Scientist: The target site has a tryptophan in a loop, set between an arginine and an aspartate. The target is a UPF0489 family protein from Enterobacterales, possibly just one domain of it, and the binder is a nanobody, numbered sequentially along its chain.

The target sequence is MNWLIPLNGKSPSGAYKVNFLVQDDKIYISDNHRVALWCWMQHLTQDCNIALFHIDRHYDTLPLTSNYIDEFPGVFNLQSLTDYLNLKININSQTTPLIRWDNYLSFFISDSTINSCIQCIYLATHKDGTFPKNPLVHNIKQVEPYELLADLEGTLSNHDRTIINIDLDYFWGCPR

The starting nanobody is EVQLVESGGGLVQAGGSLRLSCVASGITIEDEYMAWYRQPPGNERDWVATIDDGLTLYADSVKGRFTVSRDNAKNTLYLQMNSLEPEDTATYYCWDYDEYIWGQGTLVTVSS

The predicted pose of the binder on its target:
């Protein structure tokens, strides 16, 4: 077990603050989903046959505006965790992190260097946020609760790499 | 009970302006991650603008014309819409990320 960001006090994470990141082999646990893209890219190459299974109340696919796309170095150029977390963009005279809890998945889906390796994306959500429009990945499925186990088992059986991306808020609260 | 109630929609001529309001109850909206979405007739919901703490983000289609803001004393989120075009015609919804709630919507119709 490796603490990539040691837990050092407790504060709200918000859209960009990461209070901890722990790794055990290919399993990562954090308090902020923005790190997920970096974690995935530690294990992926252009040769992979990739499936992504996203289990989260939200889509995490806020549409990328053109200035966000221009600032993104590419999924294979993310470098160290520190470099990743320090990627910045200027918006209305305000400097903010480029990759946030609400947009990290959009960077993955839209990246032209990996999108041909992504065979399918399963979105198990409560449909909060925006379903990805015009993605470069053509095989995107909304997964309903009654389909979750069967679709997950099928995904694990059929791909070289399966990313299981979980936010526990999927399991909390009443359905709409 | 947490509720978001939109108002301020209506019929406006192209080139006109409207200000939408979203009054929150049951939560304090200060520093909340909140957004405006819109649903054009017969279409899916589209993201319009986000406010998160002091950060504001806009869809390319509205950048420079729309401004999101909030008044913490009134517990109200605003969307100022200027230079309206017919393609801005939609039902506009207020949304709170952490509470997982949507308002009921307010209709904006922009005539040519």
């Amino acid at each position: 077990m490796n603490w990539l960001i040691p837990l050092n006090g407790k504060s709200p994470s918000g859209a960009y603050k990461v209070n901890f990141l722990v790794q055990d082999d290919k399993i990562y646990i954090s308090d902020n989903h923005r790190v997920a893209l970096w974690c995935w890219m530690q294990h992926l190459t252009q040769d992979c046959n990739i499936a992504l299974f996203h289990i989260d109340r939200h889509y995490d696919t806020l549409p990328l505006t053109s200035n966000y796309i221009d600032e993104f170095p590419g999924v294979f150029n993310l470098q160290s965790l520190t470099d990743y977390l320090n990627l910045k963009i200027n918006i209305n005279s305000q400097t903010t992190p480029l990759i946030r809890w609400d947009n990290y998945l959009s960077f993955f889906i839209s990246d032209s260097t990996i999108n041909s390796c992504i065979q399918c994306i399963y979105l198990a959500t409560h449909k909060d946020g925006t379903f990805p429009k015009n993605p470069l990945v053509h095989n995107i499925k909304q997964v309903e609760p009654y389909e979750l186990l069967a679709d997950l088992e099928g995904t694990l059986s059929n791909h070289d790499r399966t990313i299981i991306n979980i936010d526990l808020d999927y399991f909390w609260g009443c359905p709409r | 009970e947490v509720q978001l109630v939109e108002s301020g929609g209506g019929l406006v001529q192209a080139g006109g302006s409207l200000r939408l309001s979203c009054v929150a109850s049951g939560i304090t909206i200060e520093d909340e991650y909140m957004a405006w979405y819109r649903q054009p007739p017969g279409n899916e919901r589209d993201w319009v603008a986000t406010i998160d703490d002091g950060l504001t983000l806009y869809a390319d289609s509205v950048k420079g014309r729309f401004t999101v803001s909030r008044d913490n004393a009134k517990n109200t989120l605003y969307l100022q819409m200027n230079s309206l075009e017919p393609e801005d015609t939609a039902t506009y919804y207020c949304w709170d990320y952490d509470e997982y709630i949507w308002g009921q919507g307010t209709l904006v119709t922009v005539s040519s």

Colleague: That tryptophan is the target's Trp101, between Arg100 and Asp102. Every structure and every effect on binding here is computed, not measured.

Scientist: Does L55D+L57Y, in the binder's CDR2, weaken the interaction with the target?

Colleague: Yes, it is predicted to weaken it greatly. Originally, Leu55 rests against the target's Ile91 and Thr96, and Leu57 against its Tyr68 and Ile91. The variant has no reliable pose. A charge and a bulky ring may both suit this greasy patch poorly, but their effects can't be separated.

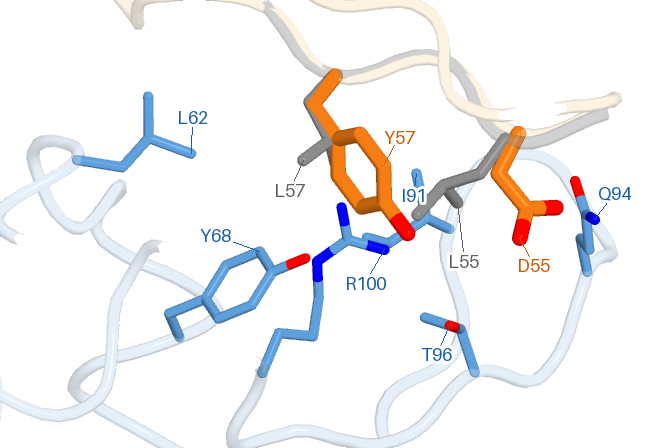
L55D+L57Y overlaid on the earlier pose near the target's Tyr68, Ile91 and Thr96, with old side chains gray, new ones orange and target residues blue. Here and below, any dashes link polar atoms that lie close in one sampled model; a bond that most other predictions lack is treated as absent in the text.

Scientist: Could G54S, in the same loop, cost the binder some of its grip?

Colleague: Yes, the predicted grip loosens. Gly54 only grazes the target's Gln94, and the serine variant can't be placed with confidence, so the contacts offer no explanation.

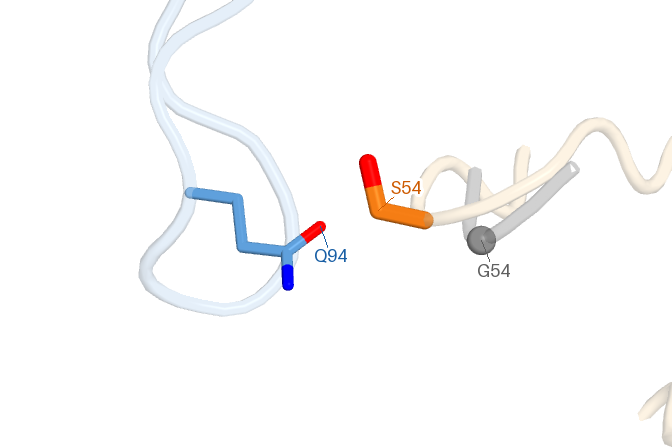
G54S beside the target's Gln94.

Scientist: How does Y33W+L57V compare in affinity with the running best, which is still the starting design?

Colleague: It falls far short in the prediction. Tyr33, in CDR1, lies against the target's Trp101 and Asp102 and hydrogen-bonds to the latter. Tryptophan lacks that hydroxyl, and valine has less reach than Leu57. Either could matter, and the variant's pose is uncertain.

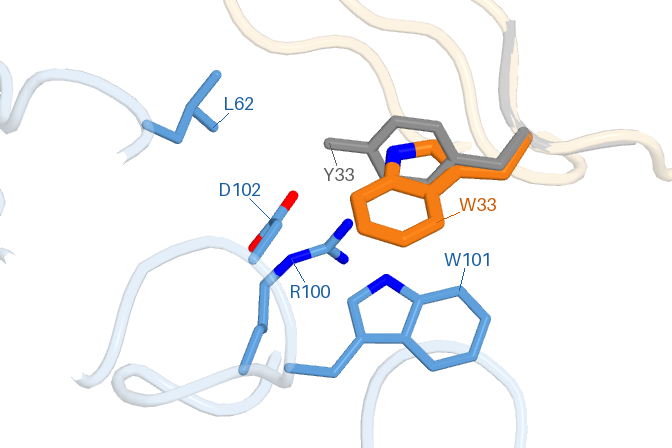
Y33W overlaid on the earlier pose, near the target's Arg100, Trp101 and Asp102.

Scientist: Is L57F alone harmful or helpful?

Colleague: Very harmful, going by the prediction. No dependable pose emerges. Phenylalanine is still hydrophobic, so I infer that a ring fits poorly where the leucine meets the target's Tyr68 and Ile91.

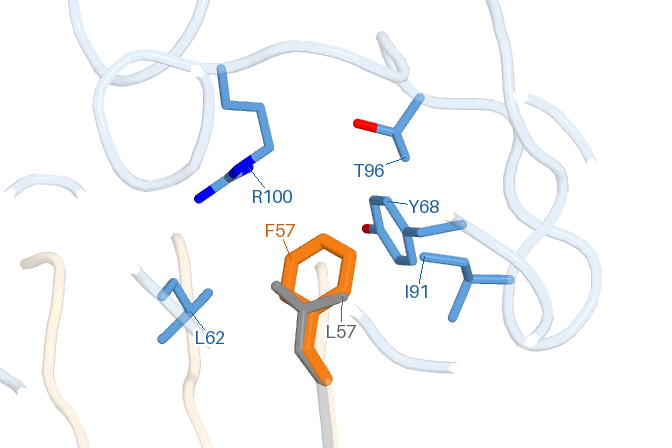
L57F overlaid on the earlier pose, near the target's Leu62, Tyr68 and Ile91.

Scientist: Does T50L, in CDR2, weaken binding?

Colleague: No, it is predicted to strengthen it. Thr50 hardly reaches the target's Leu62, whereas leucine settles against it. The longer, nonpolar side chain probably buries more of that hydrophobic neighbor. T50L joins the running best.

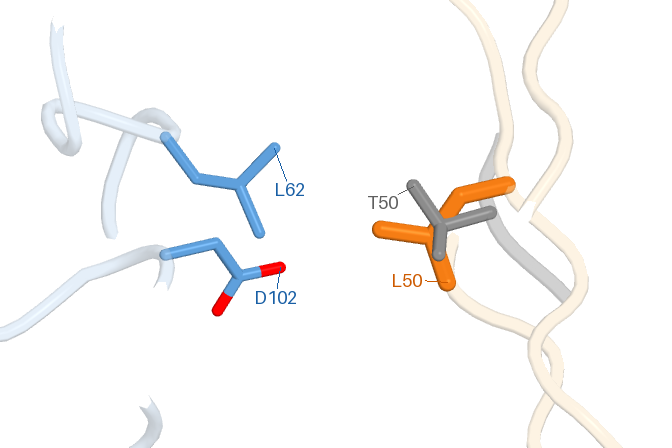
T50L with the target's Leu62 and Asp102.

Scientist: Does the G54S+T56I variant bind more tightly than the running best?

Colleague: No, about as tightly, as modelled. Before and after, binder position 54 just brushes the target's Gln94, and position 56 its Ile91. Neither gains a real contact, and the pair is not kept.

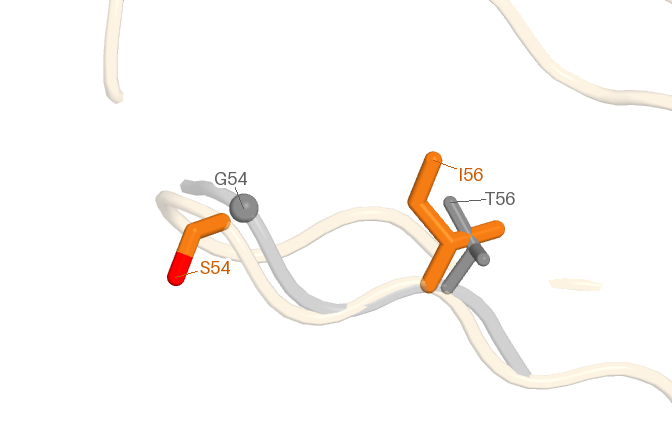
G54S+T56I, with no target residue close enough to be drawn.

Scientist: Does D53G+L57I, also in CDR2, weaken the interaction?

Colleague: No, the predicted interaction is essentially unaffected. Binder position 53 has no lasting contact with either residue in place. Ile57 meets the target's Tyr68 and Ile91 as leucine does, which suggests an aliphatic side chain of that size is enough. The running best stands.

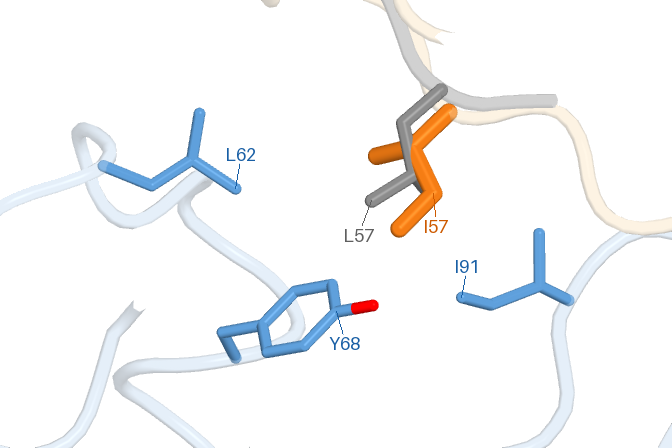
L57I near the target's Leu62, Tyr68 and Ile91.

Scientist: Could Y33I+D52Q cost the binder some grip?

Colleague: Yes, the computed grip loosens sharply, and the pose becomes unreliable. Isoleucine can't make Tyr33's hydrogen bond to the target's Asp102, and neutral glutamine can't make the salt bridge from CDR2's Asp52 to the target's Arg100. Both go at once, so neither takes the blame alone.

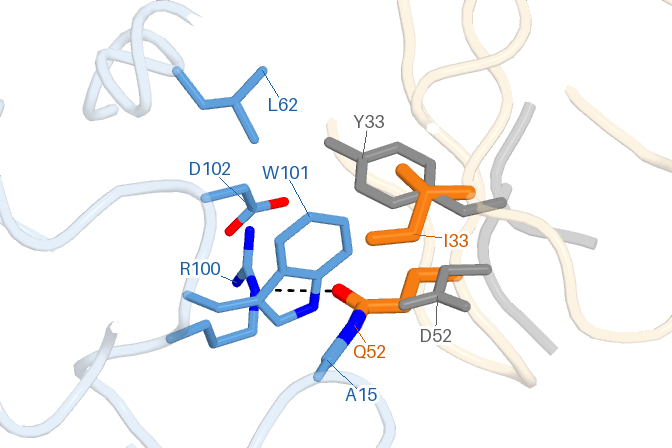
Y33I+D52Q near the target's Arg100, Trp101 and Asp102.

Scientist: How does L55V+Y100D compare with the running best in affinity?

Colleague: It is predicted to fall well short. In the running best, Leu55 leans on the target's Arg100, while the binder's Tyr100, in CDR3, lies against the target's Arg57, His58 and Asp128. Valine may be too short, or the new aspartate may be repelled by Asp128. With no trustworthy pose, both are guesses.

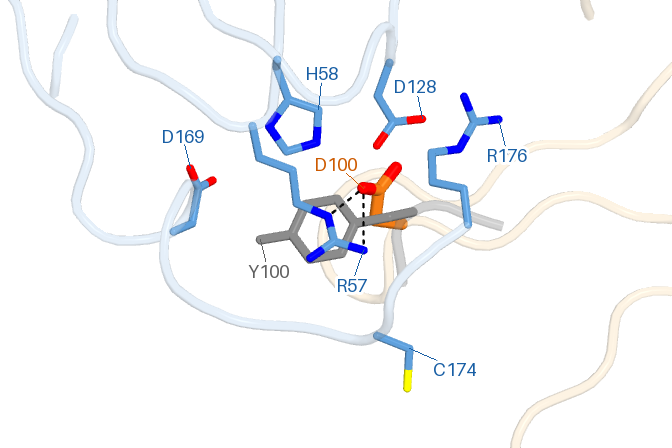
Y100D near the target's Arg57, His58 and Asp128.

Scientist: Is Y58H+Y100E harmful or helpful?

Colleague: Neither, according to the prediction. Binder position 58, in CDR2, skims the target's Thr65 either way. Glu100 gives up the tyrosine's contact with the target's His58 and forms a salt bridge to its Arg57, but sits near the like charge of its Asp128. Those effects may cancel, and the pair is not carried forward.

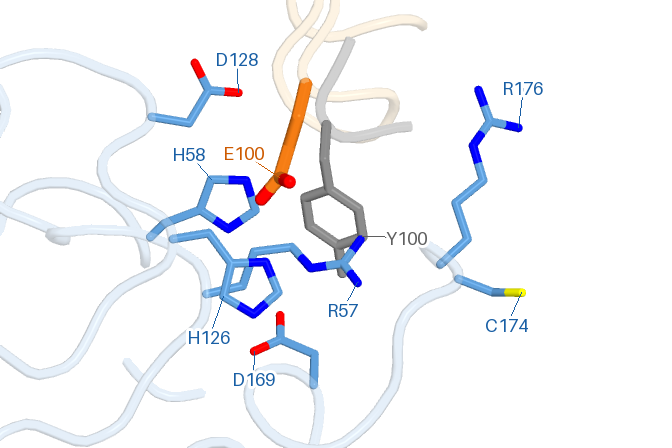
Y100E among the target's Arg57, His58 and Asp128.

Scientist: Does G54S alone weaken binding, now that the binder has Leu50?

Colleague: No, predicted binding looks unaffected this time. Ser54 hydrogen-bonds to the target's Gln94, while CDR3's Trp95 loses contact with the target's Gly129. A new hydrogen bond need not bring a net gain, and the same mutation can fare differently in another background. Glycine stays.

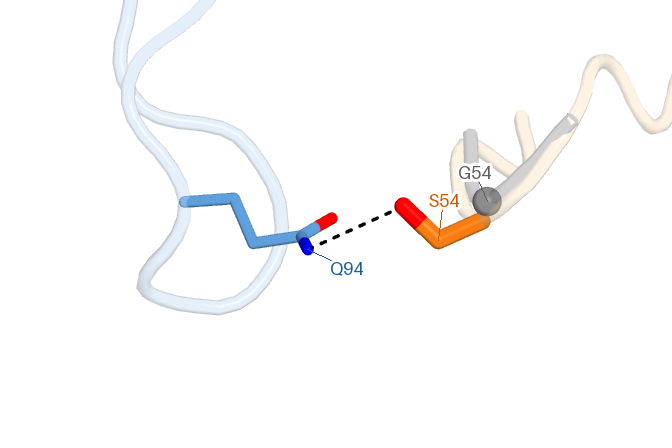
G54S and the target's Gln94.

Scientist: Does the T56I+Y100S variant bind more tightly than the running best?

Colleague: Yes, more tightly, by the prediction. Ser100 loses the tyrosine's contact with the target's His58, but still touches its Arg57 and hydrogen-bonds to its Asp128. Ile56 only grazes the target's Ile91 and Asn92, though the binder's Leu55 regains contact with Ile91. A small, neutral donor plausibly suits that aspartate, but neither mutation is tested alone. Both enter the running best.

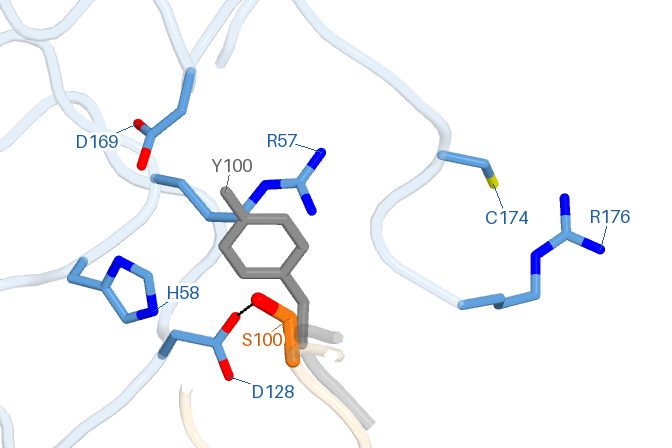
Y100S near the target's Arg57, His58 and Asp128.

Scientist: Does Y33D weaken the interaction?

Colleague: Yes, severely, in the model. Asp33 gains a salt bridge to the target's Arg100 and a hydrogen bond to its Trp101, but replaces the tyrosine's bond to Asp102 with a like charge beside it. The binder's framework Asp60 also loses its hydrogen bond to the backbone of the target's Ser66. The new contacts apparently can't make up for that.

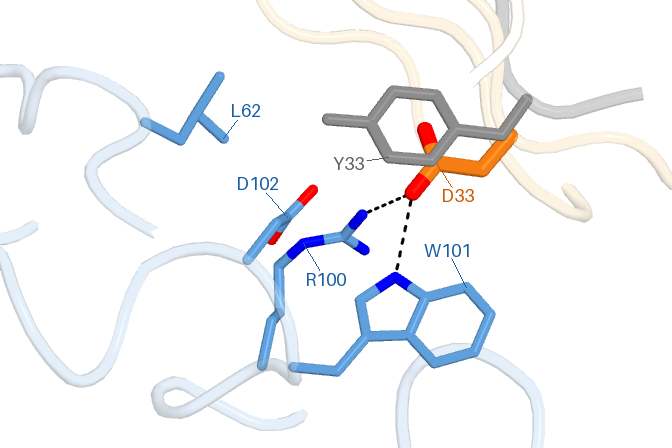
Y33D beside the target's Arg100, Trp101 and Asp102.

Scientist: Could Y97I, in CDR3, cost the binder some grip?

Colleague: Yes, the grip is expected to loosen. Isoleucine still touches the target's His58 and Trp101, but the backbone hydrogen bond Tyr97 makes with His58 is gone. The binder's Trp95 and Trp102 both lose hydrogen bonds to the target's Asp128, and its Leu55 comes off Ile91. The cost may be spread across the interface.

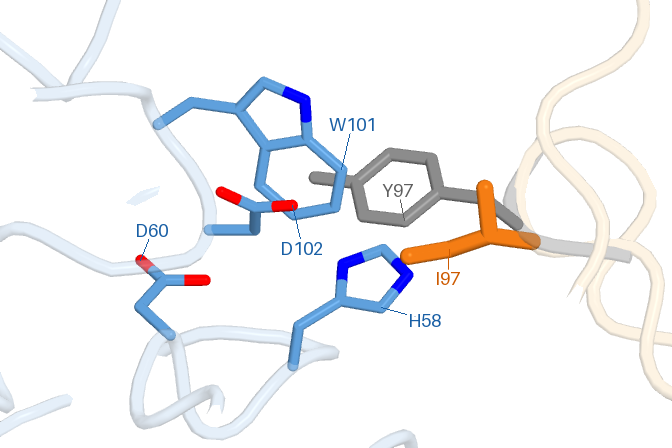
Y97I near the target's His58 and Trp101.

Scientist: How does Y33F compare with the running best in affinity?

Colleague: Its predicted affinity is far lower. Phenylalanine still touches the target's Asp102, but loses both the hydrogen bond to it and the contact with Trp101. The binder's Asp60 again lets go of the target's Ser66, though its Glu44 picks up a contact with the target's Lys133. Only a hydroxyl is removed, so that group probably helps hold the ring in place.

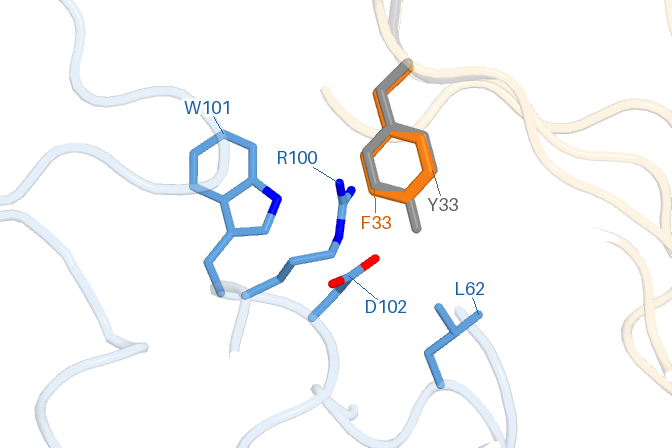
Y33F beside the target's Arg100, Trp101 and Asp102.

Scientist: Is Y97V harmful or helpful?

Colleague: Helpful, the prediction says. Valine keeps only the contact with the target's Trp101, dropping those with its His58, and the binder's Trp95 loses its hydrogen bond to the target's Asp128. Those losses don't explain a gain. Unlike isoleucine, though, valine leaves the binder's Trp102 bonded to Asp128 and its Leu55 on Ile91, so it may disturb the interface less. Y97V joins the running best.

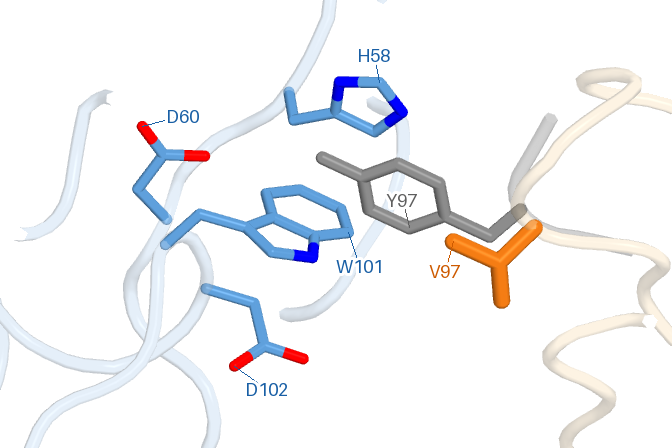
Y97V near the target's His58 and Trp101.

Scientist: Does G54V+V97Y weaken binding?

Colleague: Yes, it is predicted to weaken it a great deal. Tyr97 recovers its contacts with the target's His58, and Val54 touches the target's Tyr16 and makes a backbone hydrogen bond with its Gln94. The binder's Trp95 and Ser100 gain hydrogen bonds too, but its Leu55 shifts from the target's Ile91 and Arg100 to Thr96. Undoing Y97V probably costs something, and that shift may add to it, though Val54 is never tested alone.

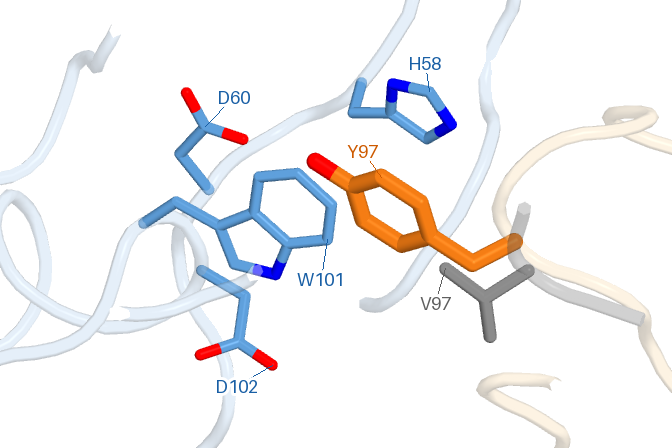
V97Y near the target's His58 and Trp101.

Scientist: Does the L55M variant bind more tightly than the running best?

Colleague: No, much less tightly, as computed. Leu55 touches the target's Ile91 and Arg100, whereas methionine touches only its Thr96. Being hydrophobic seems insufficient here, and leucine's branched shape may be what fits.

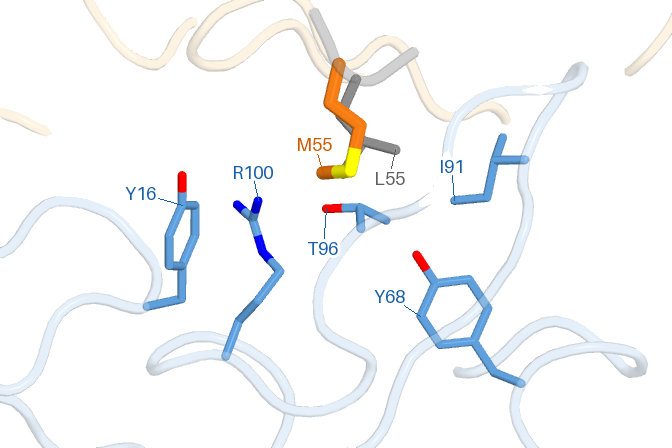
L55M near the target's Ile91, Thr96 and Arg100.

Scientist: Which design comes out best overall?

Colleague: The one carrying T50L+T56I+Y97V+Y100S. It is predicted to bind far better than the starting nanobody, and its interface is modelled with confidence.

Its sequence is EVQLVESGGGLVQAGGSLRLSCVASGITIEDEYMAWYRQPPGNERDWVALIDDGLILYADSVKGRFTVSRDNAKNTLYLQMNSLEPEDTATYYCWDVDESIWGQGTLVTVSS

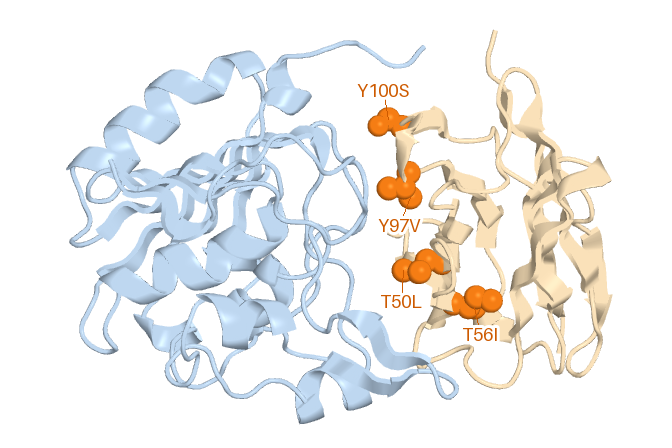
The whole final complex, with the target pale blue, the binder pale orange and the side chains that differ from the start as orange spheres.

Scientist: So what does this target want from a binder?

Colleague: The predictions favor tyrosine at binder position 33, lying on the target's Trp101 and bonded to its Asp102, with the binder's Asp52 paired to the target's Arg100. They favor aliphatic side chains in CDR2: Leu50 against the target's Leu62, Leu55 against its Ile91 and Arg100, and leucine or isoleucine at 57 against its Tyr68 and Ile91. In CDR3 they favor a compact Val97 on the target's Trp101 and, in combination with Ile56, a small Ser100 by its Arg57, while the binder's Trp95 covers the target's His58, Asp128 and Gly129.

The framework contributes too, although no trial mutates it. The binder's Tyr37, Asp46, Asp60 and Trp102 make polar contacts with the target's Thr130, Lys133, Ser66 and Asp128, respectively, and its Trp47 lies across the target's Leu62, Pro63 and Thr65.

The predictions argue against replacing the binder's Tyr33 or Leu55, putting a ring at 57 or isoleucine at 97, and assuming that an extra hydrogen bond or salt bridge means a better design.